# Minibinder substitutions against a Chlorophyta RNA methyltransferase

The target was an RNA methyltransferase from Chlorophyta.

Target sequence: MNIKIISVSKENSKGATLFAKELLEKLERYAPVSSITVKPNPRNSLDPAVQRETEGERVLKALDPRDFVVVLDERGKELRSEDLADLVAAAGDEGRPLAFCIGGPYGHSDAVRARADRMLRMSAMVLNHQASFGHGASVALVVLLEQLYRAWTILRGVPYHH

Starting binder sequence: SIVEVFMGIFDRLYELAKKEPDALEFLEELFALFTSEKFVKGLSEEERKISREKAKEMKAKIEELKKQQ

Predicted complex (target, then binder):
């Protein structure tokens, strides 16, 4: 089972990049995890709705029709490590690739939300941080990676999986 | 809990920052987020108590790293 993380983000700081790489290496023991960065529109030029739609088109192009798509959005249920562990286990049992979508400062397009097989919410403050900082998706990515790592420690507690 | 997640991230990033100075700025950003009014208001009363104690530890670790630069 492959895990893909699609982030709408300008550029990550050097620290965020180094840290994400370290977490990705730890996760490789359990499943292939890749991170794909989709650049947002220039911040000073477009209506938020247009920015969402354009960014959403790029996100959708990175998705495969077979992907089980988890959209991280404020409308979703609160993300708990146990719930994430159940989701990862179910996707693994089906042999379906798993894709997580982290939106840009203005959130996801309607098209991306419509594609979602599941909508989950990280802390609202993590999502608001995306809006406030030039590399906000770096924090959201790092939180998701840590939550995936914690989910795998929960799955390791089940002898059947190892 | 979200507090436990942030503590885990902080600890890993702190260890990275000891050997990769470029990680310090991101560590400070994480600390600023963890201690921000909006984040703290979203915590339970029990989580706020834990957060205050951990914030003191985090600040001391950040200042330790800054002295090495």
């Amino acid at each position: 089972m492959n895990i893909k993380i699609i982030s709408v983000s300008k550029e990550n700081s050097k620290g965020a990049t180094l840290f994400a790489k370290e977490l990705l290496e730890k996760l490789e023991r359990y499943a292939p995890v890749s991170s794909i960065t989709v650049k947002p529109n220039p911040r000073n030029s477009l209506d938020p709705a247009v920015q969402r739609e354009t960014e959403g088109e790029r996100v959708l192009k990175a998705l495969d029709p077979r992907d089980f798509v988890v959209v991280l959005d404020e409308r979703g249920k609160e993300l708990r490590s146990e719930d994430l562990a159940d989701l990862v286990a179910a996707a693994g049992d089906e042999g379906r690739p798993l894709a997580f979508c982290i939106g840009g400062p203005y959130g996801h397009s309607d098209a991306v939300r419509a594609r979602a097989d599941r909508m989950l919410r990280m802390s609202a403050m993590v999502l608001n941080h995306q809006a406030s900082f030039g590399h906000g998706a770096s924090v959201a990515l790092v939180v998701l990676l840590e939550q995936l790592y914690r989910a795998w420690t929960i799955l390791r507690g089940v002898p059947y999986h190892h | 809990s979200i507090v436990e997640v942030f503590m885990g991230i902080f600890d890993r990033l702190y260890e990275l920052a000891k050997k990769e100075p470029d990680a310090l700025e991101f560590l400070e950003e994480l600390f600023a987020l963890f201690t921000s009014e909006k984040f703290v208001k979203g915590l339970s009363e029990e989580e706020r108590k834990i957060s205050r104690e951990k914030a003191k530890e985090m600040k001391a670790k950040i200042e330790e790293l800054k002295k090495q630069q």

All structures and binding effects described here were computed, not observed in an experiment.

## 1. I9L

Binder Ile9, in helix 1, lay against target Phe19, Val142, Val143 and Glu146. In predicted binding, the I9L candidate outperformed the starting sequence, and it became the working design.

Leucine kept the same neighbours, and binder Lys38 gained contact with target Met125. Leucine branches farther from the backbone and favors helices more than isoleucine does, which may have suited this largely nonpolar site.

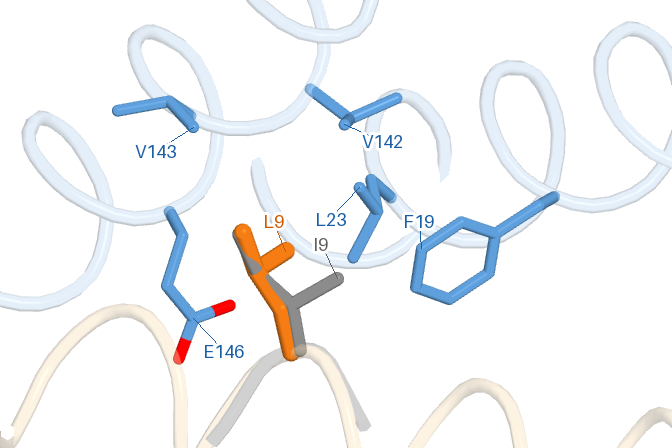
I9L, with the old side chain gray, the new one orange, and target Phe19, Leu23, Val142, Val143 and Glu146 blue. Only one of the repeated predictions is pictured each time, with dashes for its possible hydrogen bonds; the text counts only contacts that most of the models share.

## 2. L13Y, L33F, K38Y

Binder Leu13 (helix 1) touched target Phe19, Leu33 (helix 2) touched target Met125, Val126, His129 and Val139, and Lys38 (helix 3) touched target Met125. With all three made aromatic, predicted binding was greatly weakened relative to the working design.

The binder could not be placed reliably, so its new contacts were unknown. The added bulk may have crowded the interface, but no single substitution could be blamed.

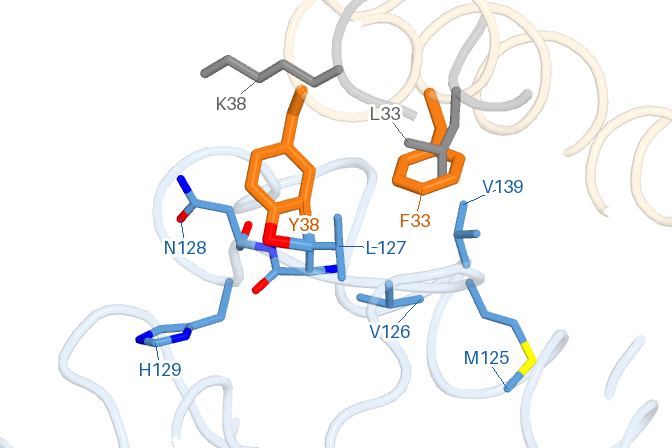
L33F and K38Y, with target Met125, Val126, His129 and Val139.

## 3. D22E, L33V

In helix 2, binder Asp22 rested on target Lys14, and binder Leu33 on target Met125, Val126, His129 and Val139. The candidate was predicted to associate more readily than the working design, and both substitutions were carried forward.

Binder Glu22 still met target Lys14, while Val33 kept only target Val139. Binder Val5 also lost target Gln147. This sparser set of contacts did not explain the gain, and neither substitution was tested alone.

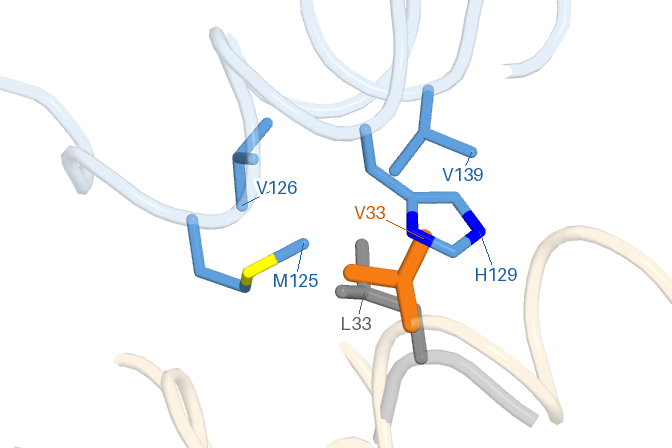
L33V, with target Met125, Val126, His129 and Val139.

## 4. I2S, F26I, K38I

Binder Phe26, in helix 2, sat among target Gly15, Ala16, Phe19, Ser138, Val139 and Val142. Binder Ile2 only grazed target Val143 and Gln147, and binder Lys38 now had no lasting contact. The predicted outcome was a large loss of affinity.

Binder Ile26 fell short of target Phe19 and Val142, Ser2 brushed target Glu78, and Ile38 met target Val126. Losing a ring that spanned two target helices was a plausible cause, though the other substitutions may have contributed.

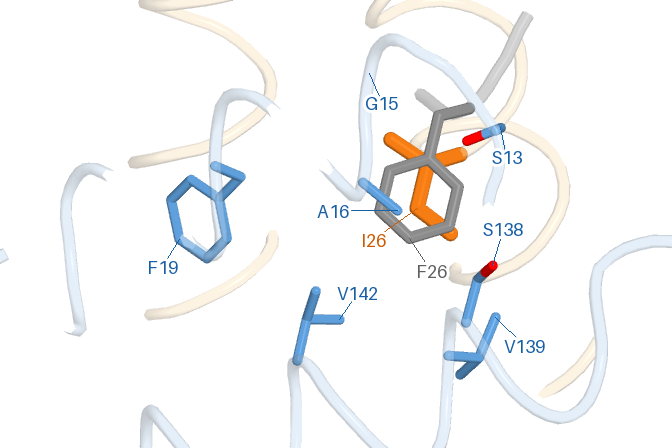
F26I, with target Gly15, Ala16, Phe19, Ser138, Val139 and Val142.

## 5. R12K, L13M, F26I

Binder Arg12, in helix 1, formed a salt bridge with target Glu146 and lay near the like charge of target Lys26. It shared target Phe19 with binder Leu13 and the helix-spanning Phe26. In modelled binding, this candidate fell far below the working design.

Binder Lys12 kept the salt bridge and added a hydrogen bond to target Tyr160, and both it and Met13 stayed on target Phe19. Binder Ile26 held only target Gly15 and Ala16, making the missing ring the likeliest cause.

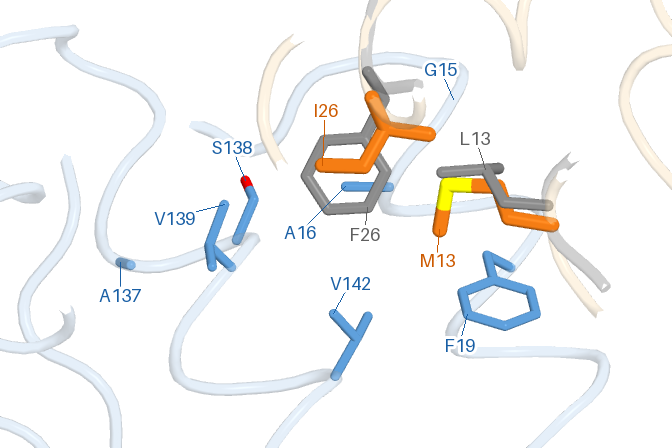
F26I and L13M, with target Gly15, Ala16, Phe19, Val139 and Val142.

## 6. L9P, L16K, F39I

In the working design, binder Leu9 nestled against target Phe19, Leu23, Val142, Val143 and Glu146. Binder Leu16, farther along helix 1, covered target Leu18 and Phe19, while binder Phe39 in helix 3 skimmed target Ser123. Binding was computed to be much weaker with these substitutions.

Binder Pro9 lost target Leu23 and Val143, Lys16 traded target Phe19 for a salt bridge with target Glu22, and Ile39 met target Ala124. Proline cannot donate a backbone hydrogen bond and may have distorted helix 1, compounding the loss of nonpolar contact.

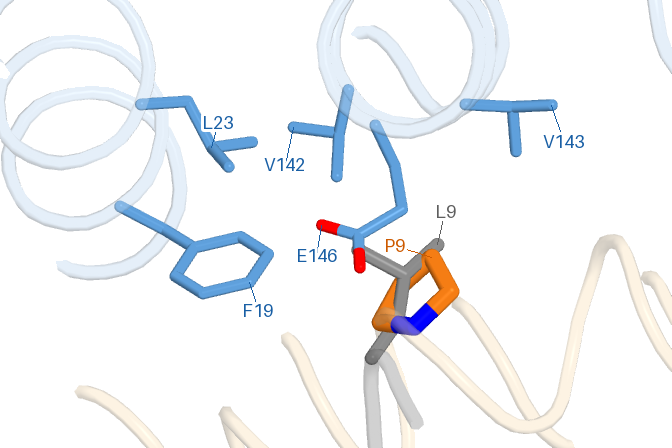
L9P, with target Phe19, Leu23, Val142, Val143 and Glu146.

## 7. L9F, E22D

Binder Leu9 occupied the site around target Phe19, Leu23 and Val142, and binder Glu22 touched target Lys14. The candidate was expected to associate far less readily than the working design.

Binder Phe9 kept most of leucine's partners but lost target Leu23, while Asp22 stayed on target Lys14. The ring may have been too bulky, although reversing the earlier D22E substitution could also have mattered.

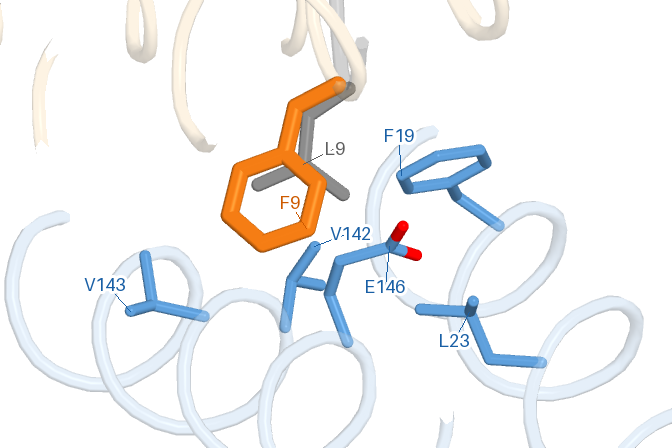
L9F, with target Phe19, Leu23, Val142, Val143 and Glu146.

## 8. L9F, K38H

Binder Leu9, seated among target Phe19, Leu23 and Val142, was replaced alongside binder Lys38, which had no stable partner. The prediction was a steep drop in affinity.

Binder Phe9 again missed target Leu23, His38 scarcely reached target Met125, and Val5 came away from target Glu146 and Arg150. Two large losses sharing L9F suggested that a rigid ring fitted this site poorly, though neither candidate isolated it.

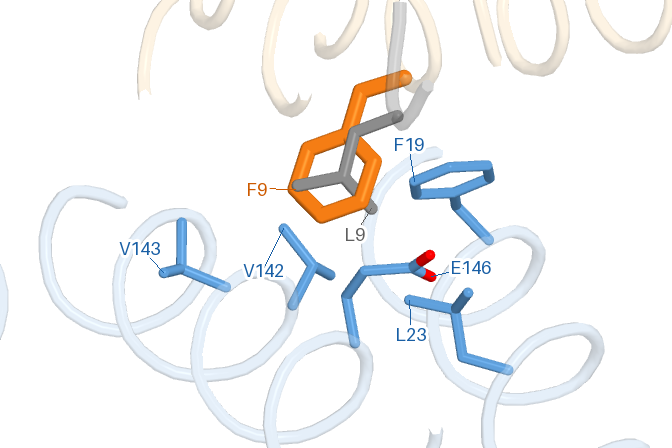
L9F, among target Phe19, Leu23, Val142, Val143 and Glu146.

## 9. R12G, L16D, F26L

Binder Arg12, Leu16 and Phe26 all leaned on target Phe19, and the arginine also paired with target Glu146. This candidate's predicted binding trailed the working design's by a wide margin.

Binder Gly12 lost the salt bridge, Asp16 put a negative charge near target Glu22, and Leu26 reached only target Ala16 and Phe19. Lost attraction, new repulsion and thinner packing could each have contributed.

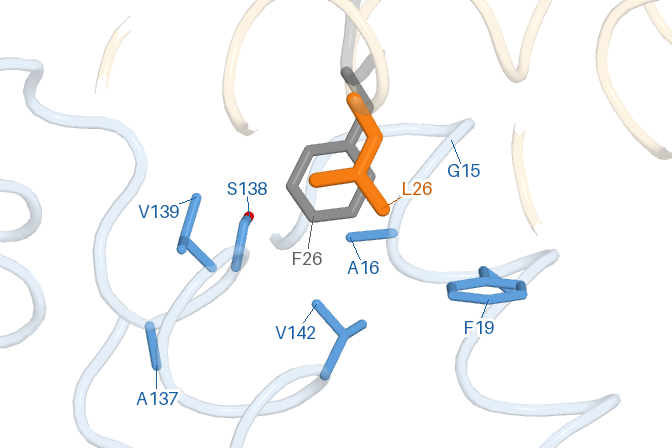
F26L, with target Gly15, Ala16, Phe19, Ser138, Val139 and Val142.

## 10. L16K, S36H

Binder Leu16 lay over target Leu18 and Phe19, while binder Ser36, in a loop, made no consistent contact. Predicted binding was weakened relative to the working design.

Binder Lys16 formed a salt bridge with target Glu22 but left both nonpolar partners. Binder His36 met target Phe133, and binder Glu20 lost target Leu18. The new charge pair apparently did not repay the lost packing, though S36H may have played a part.

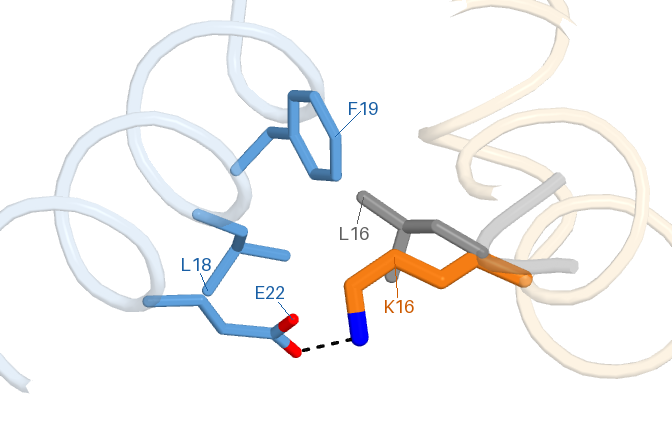
L16K, with target Leu18, Phe19 and Glu22.

## 11. F26L, V33I

Binder Phe26 bridged the target helices bearing Phe19 and Val142, and binder Val33 touched target Val139. The candidate was modelled as associating much less readily than the working design.

Binder Leu26 retained only target Ala16, while Ile33 added target His129. As with isoleucine at position 26, leucine seemed unable to cover the surface reached by the flat aromatic ring, though V33I could not be ruled out as a cause.

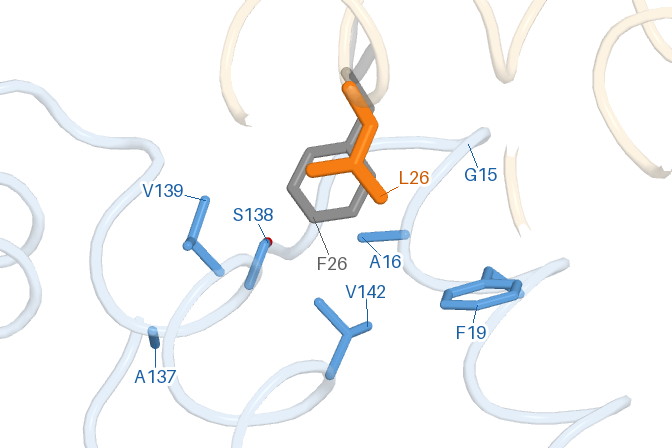
F26L, among target Gly15, Ala16, Phe19, Ser138, Val139 and Val142.

## 12. E4Q, E22W, F26T

Binder Glu4, in helix 1, formed a salt bridge with target Arg150. Binder Glu22 met target Lys14, and binder Phe26 lay across the two target helices. The computed outcome was a loss of affinity.

The binder shifted on the target, and its Gln4 only brushed target Arg150. Binder Thr26 touched target Gly15 and Phe133, while Trp22 settled on target Gly15, Leu18 and Phe19. Tryptophan may have partly replaced the missing ring, which would explain a milder loss than in the other candidates lacking Phe26.

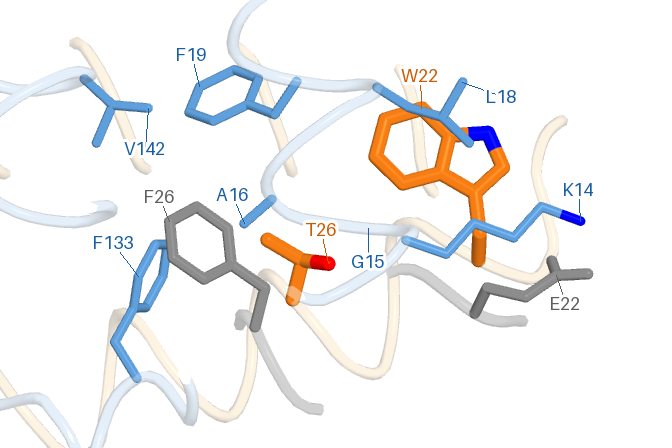
F26T and E22W, with target Lys14, Gly15, Leu18, Phe19 and Phe133.

## 13. L16W

Binder Leu16, which covered target Leu18 and Phe19, was the only residue changed. In predicted binding, the candidate greatly underperformed the working design.

Tryptophan kept both partners and added target Glu22. Binder Glu20 lost target Leu18, and binder Glu29 gained a hydrogen bond to target His129. These contacts did not account for so large a loss, although the bulky indole may have disturbed nearby packing.

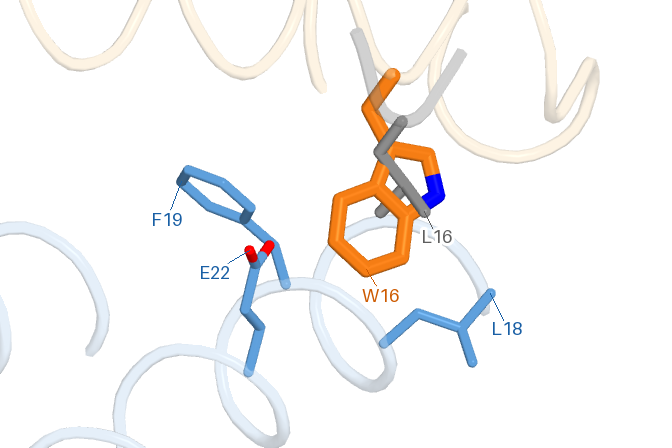
L16W, with target Leu18, Phe19 and Glu22.

## 14. L9T, L16E, E22R

Binder Leu9 filled the site between target Phe19 and Val143, Leu16 rested on target Leu18 and Phe19, and binder Glu22 touched target Lys14. The prediction for this combination was sharply weakened binding.

Binder Thr9 kept only a glancing contact with target Glu146. Binder Glu16 held target Phe19 but lay near the like-charged target Glu22, and binder Arg22 moved to target Leu18. Replacing two leucines with polar residues probably cost hydrophobic burial while adding repulsion.

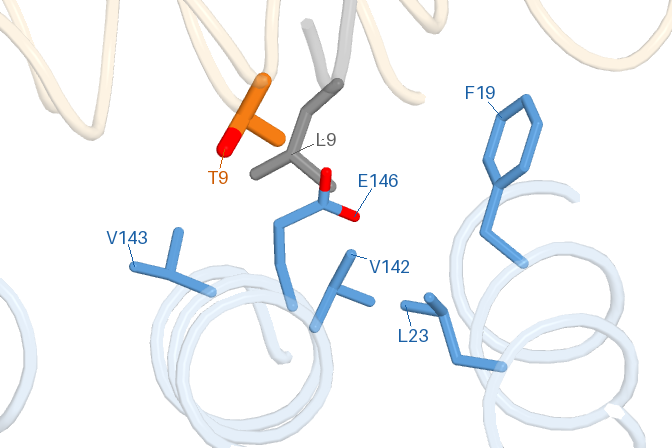
L9T, with target Phe19, Leu23, Val142, Val143 and Glu146.

## 15. L16F

This single substitution replaced binder Leu16 where it met target Leu18 and Phe19. The candidate was predicted to associate about as readily as the working design, which kept its leucine.

Like tryptophan, phenylalanine touched target Leu18, Phe19 and Glu22, but here binder Glu20 stayed on target Leu18. The position seemed to tolerate the smaller ring without profiting from it.

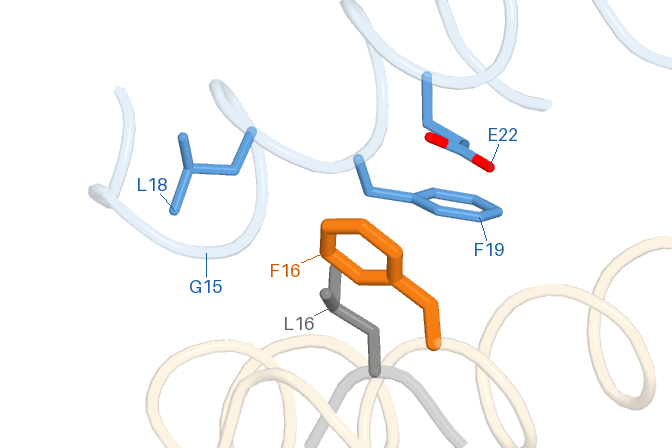
L16F, with target Gly15, Leu18, Phe19 and Glu22.

## 16. L13F, L16A

Binder Leu13 and Leu16, a helical turn apart, both pressed on target Phe19, and the latter also reached target Leu18. The expected outcome was a large fall in affinity.

Binder Phe13 added target Val142, and binder Ala16 lost target Leu18. Binder Leu9 and Arg12 both came off target Phe19. The new ring may have displaced its neighbours, while alanine was probably too short to replace leucine.

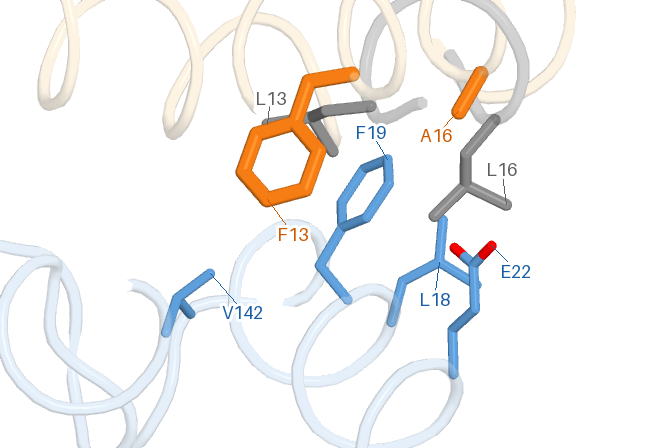
L16A and L13F, with target Leu18, Phe19, Glu22 and Val142.

## 17. G8T, F10L, Q68N

Binder Gly8 and Phe10 in helix 1, and Gln68 in helix 4, had no persistent contact with the target. The candidate surpassed the working design in predicted binding, and all three substitutions were kept.

Binder Thr8 formed a hydrogen bond with target Arg150, and binder Val5 regained target Gln147. Binder Leu10 and Asn68 stayed off the interface. The new bond was a plausible contributor, as was removing a flexible glycine from a helix, but the substitutions were not tested separately.

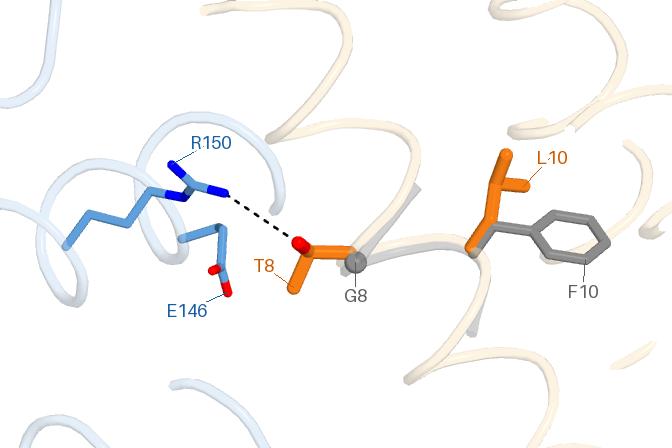
G8T and F10L, with target Glu146 and Arg150.

## The final design and what the predictions favored

Candidate 17 was the best overall, with far stronger predicted binding than the start. It carried G8T, I9L, F10L, D22E, L33V and Q68N.

Final binder sequence: SIVEVFMTLLDRLYELAKKEPEALEFLEELFAVFTSEKFVKGLSEEERKISREKAKEMKAKIEELKKNQ

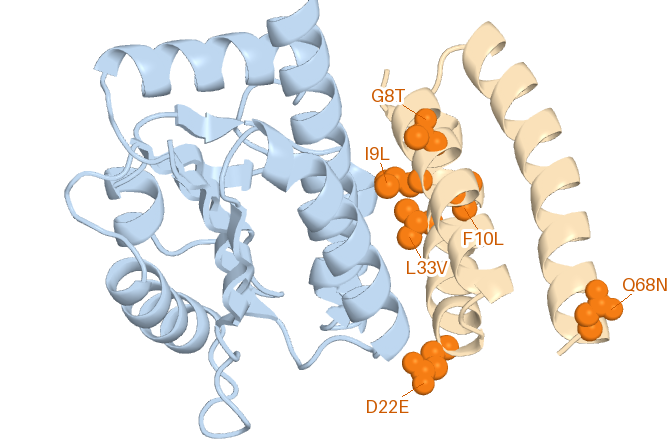
The whole final complex, with the target pale blue, the binder pale orange and side chains that differ from the start as orange spheres.

The predictions favored a closely fitted nonpolar cluster around target Phe19, built from binder positions 9, 13, 16 and 26. Leucine did best at position 9, against target Val142 and Val143, and phenylalanine at 26, spanning two target helices. Position 16 accepted leucine or phenylalanine over target Leu18. Leucine remained the best-supported choice at 13, though alternatives appeared only in combinations.

Around this cluster, the favored design paired binder Arg12 with target Glu146 and binder Thr8 with target Arg150. Binder Val5, Phe6, Glu20, Glu22 and Glu29 completed the interface, and the smaller valine at binder position 33 was favored together with D22E.

The clearest thing to avoid was tryptophan at binder position 16. On the evidence of combined substitutions, the predictions also disfavored replacing binder Phe26, putting proline, threonine or phenylalanine at 9, and putting alanine or a charged residue at 16, even one that gained a salt bridge.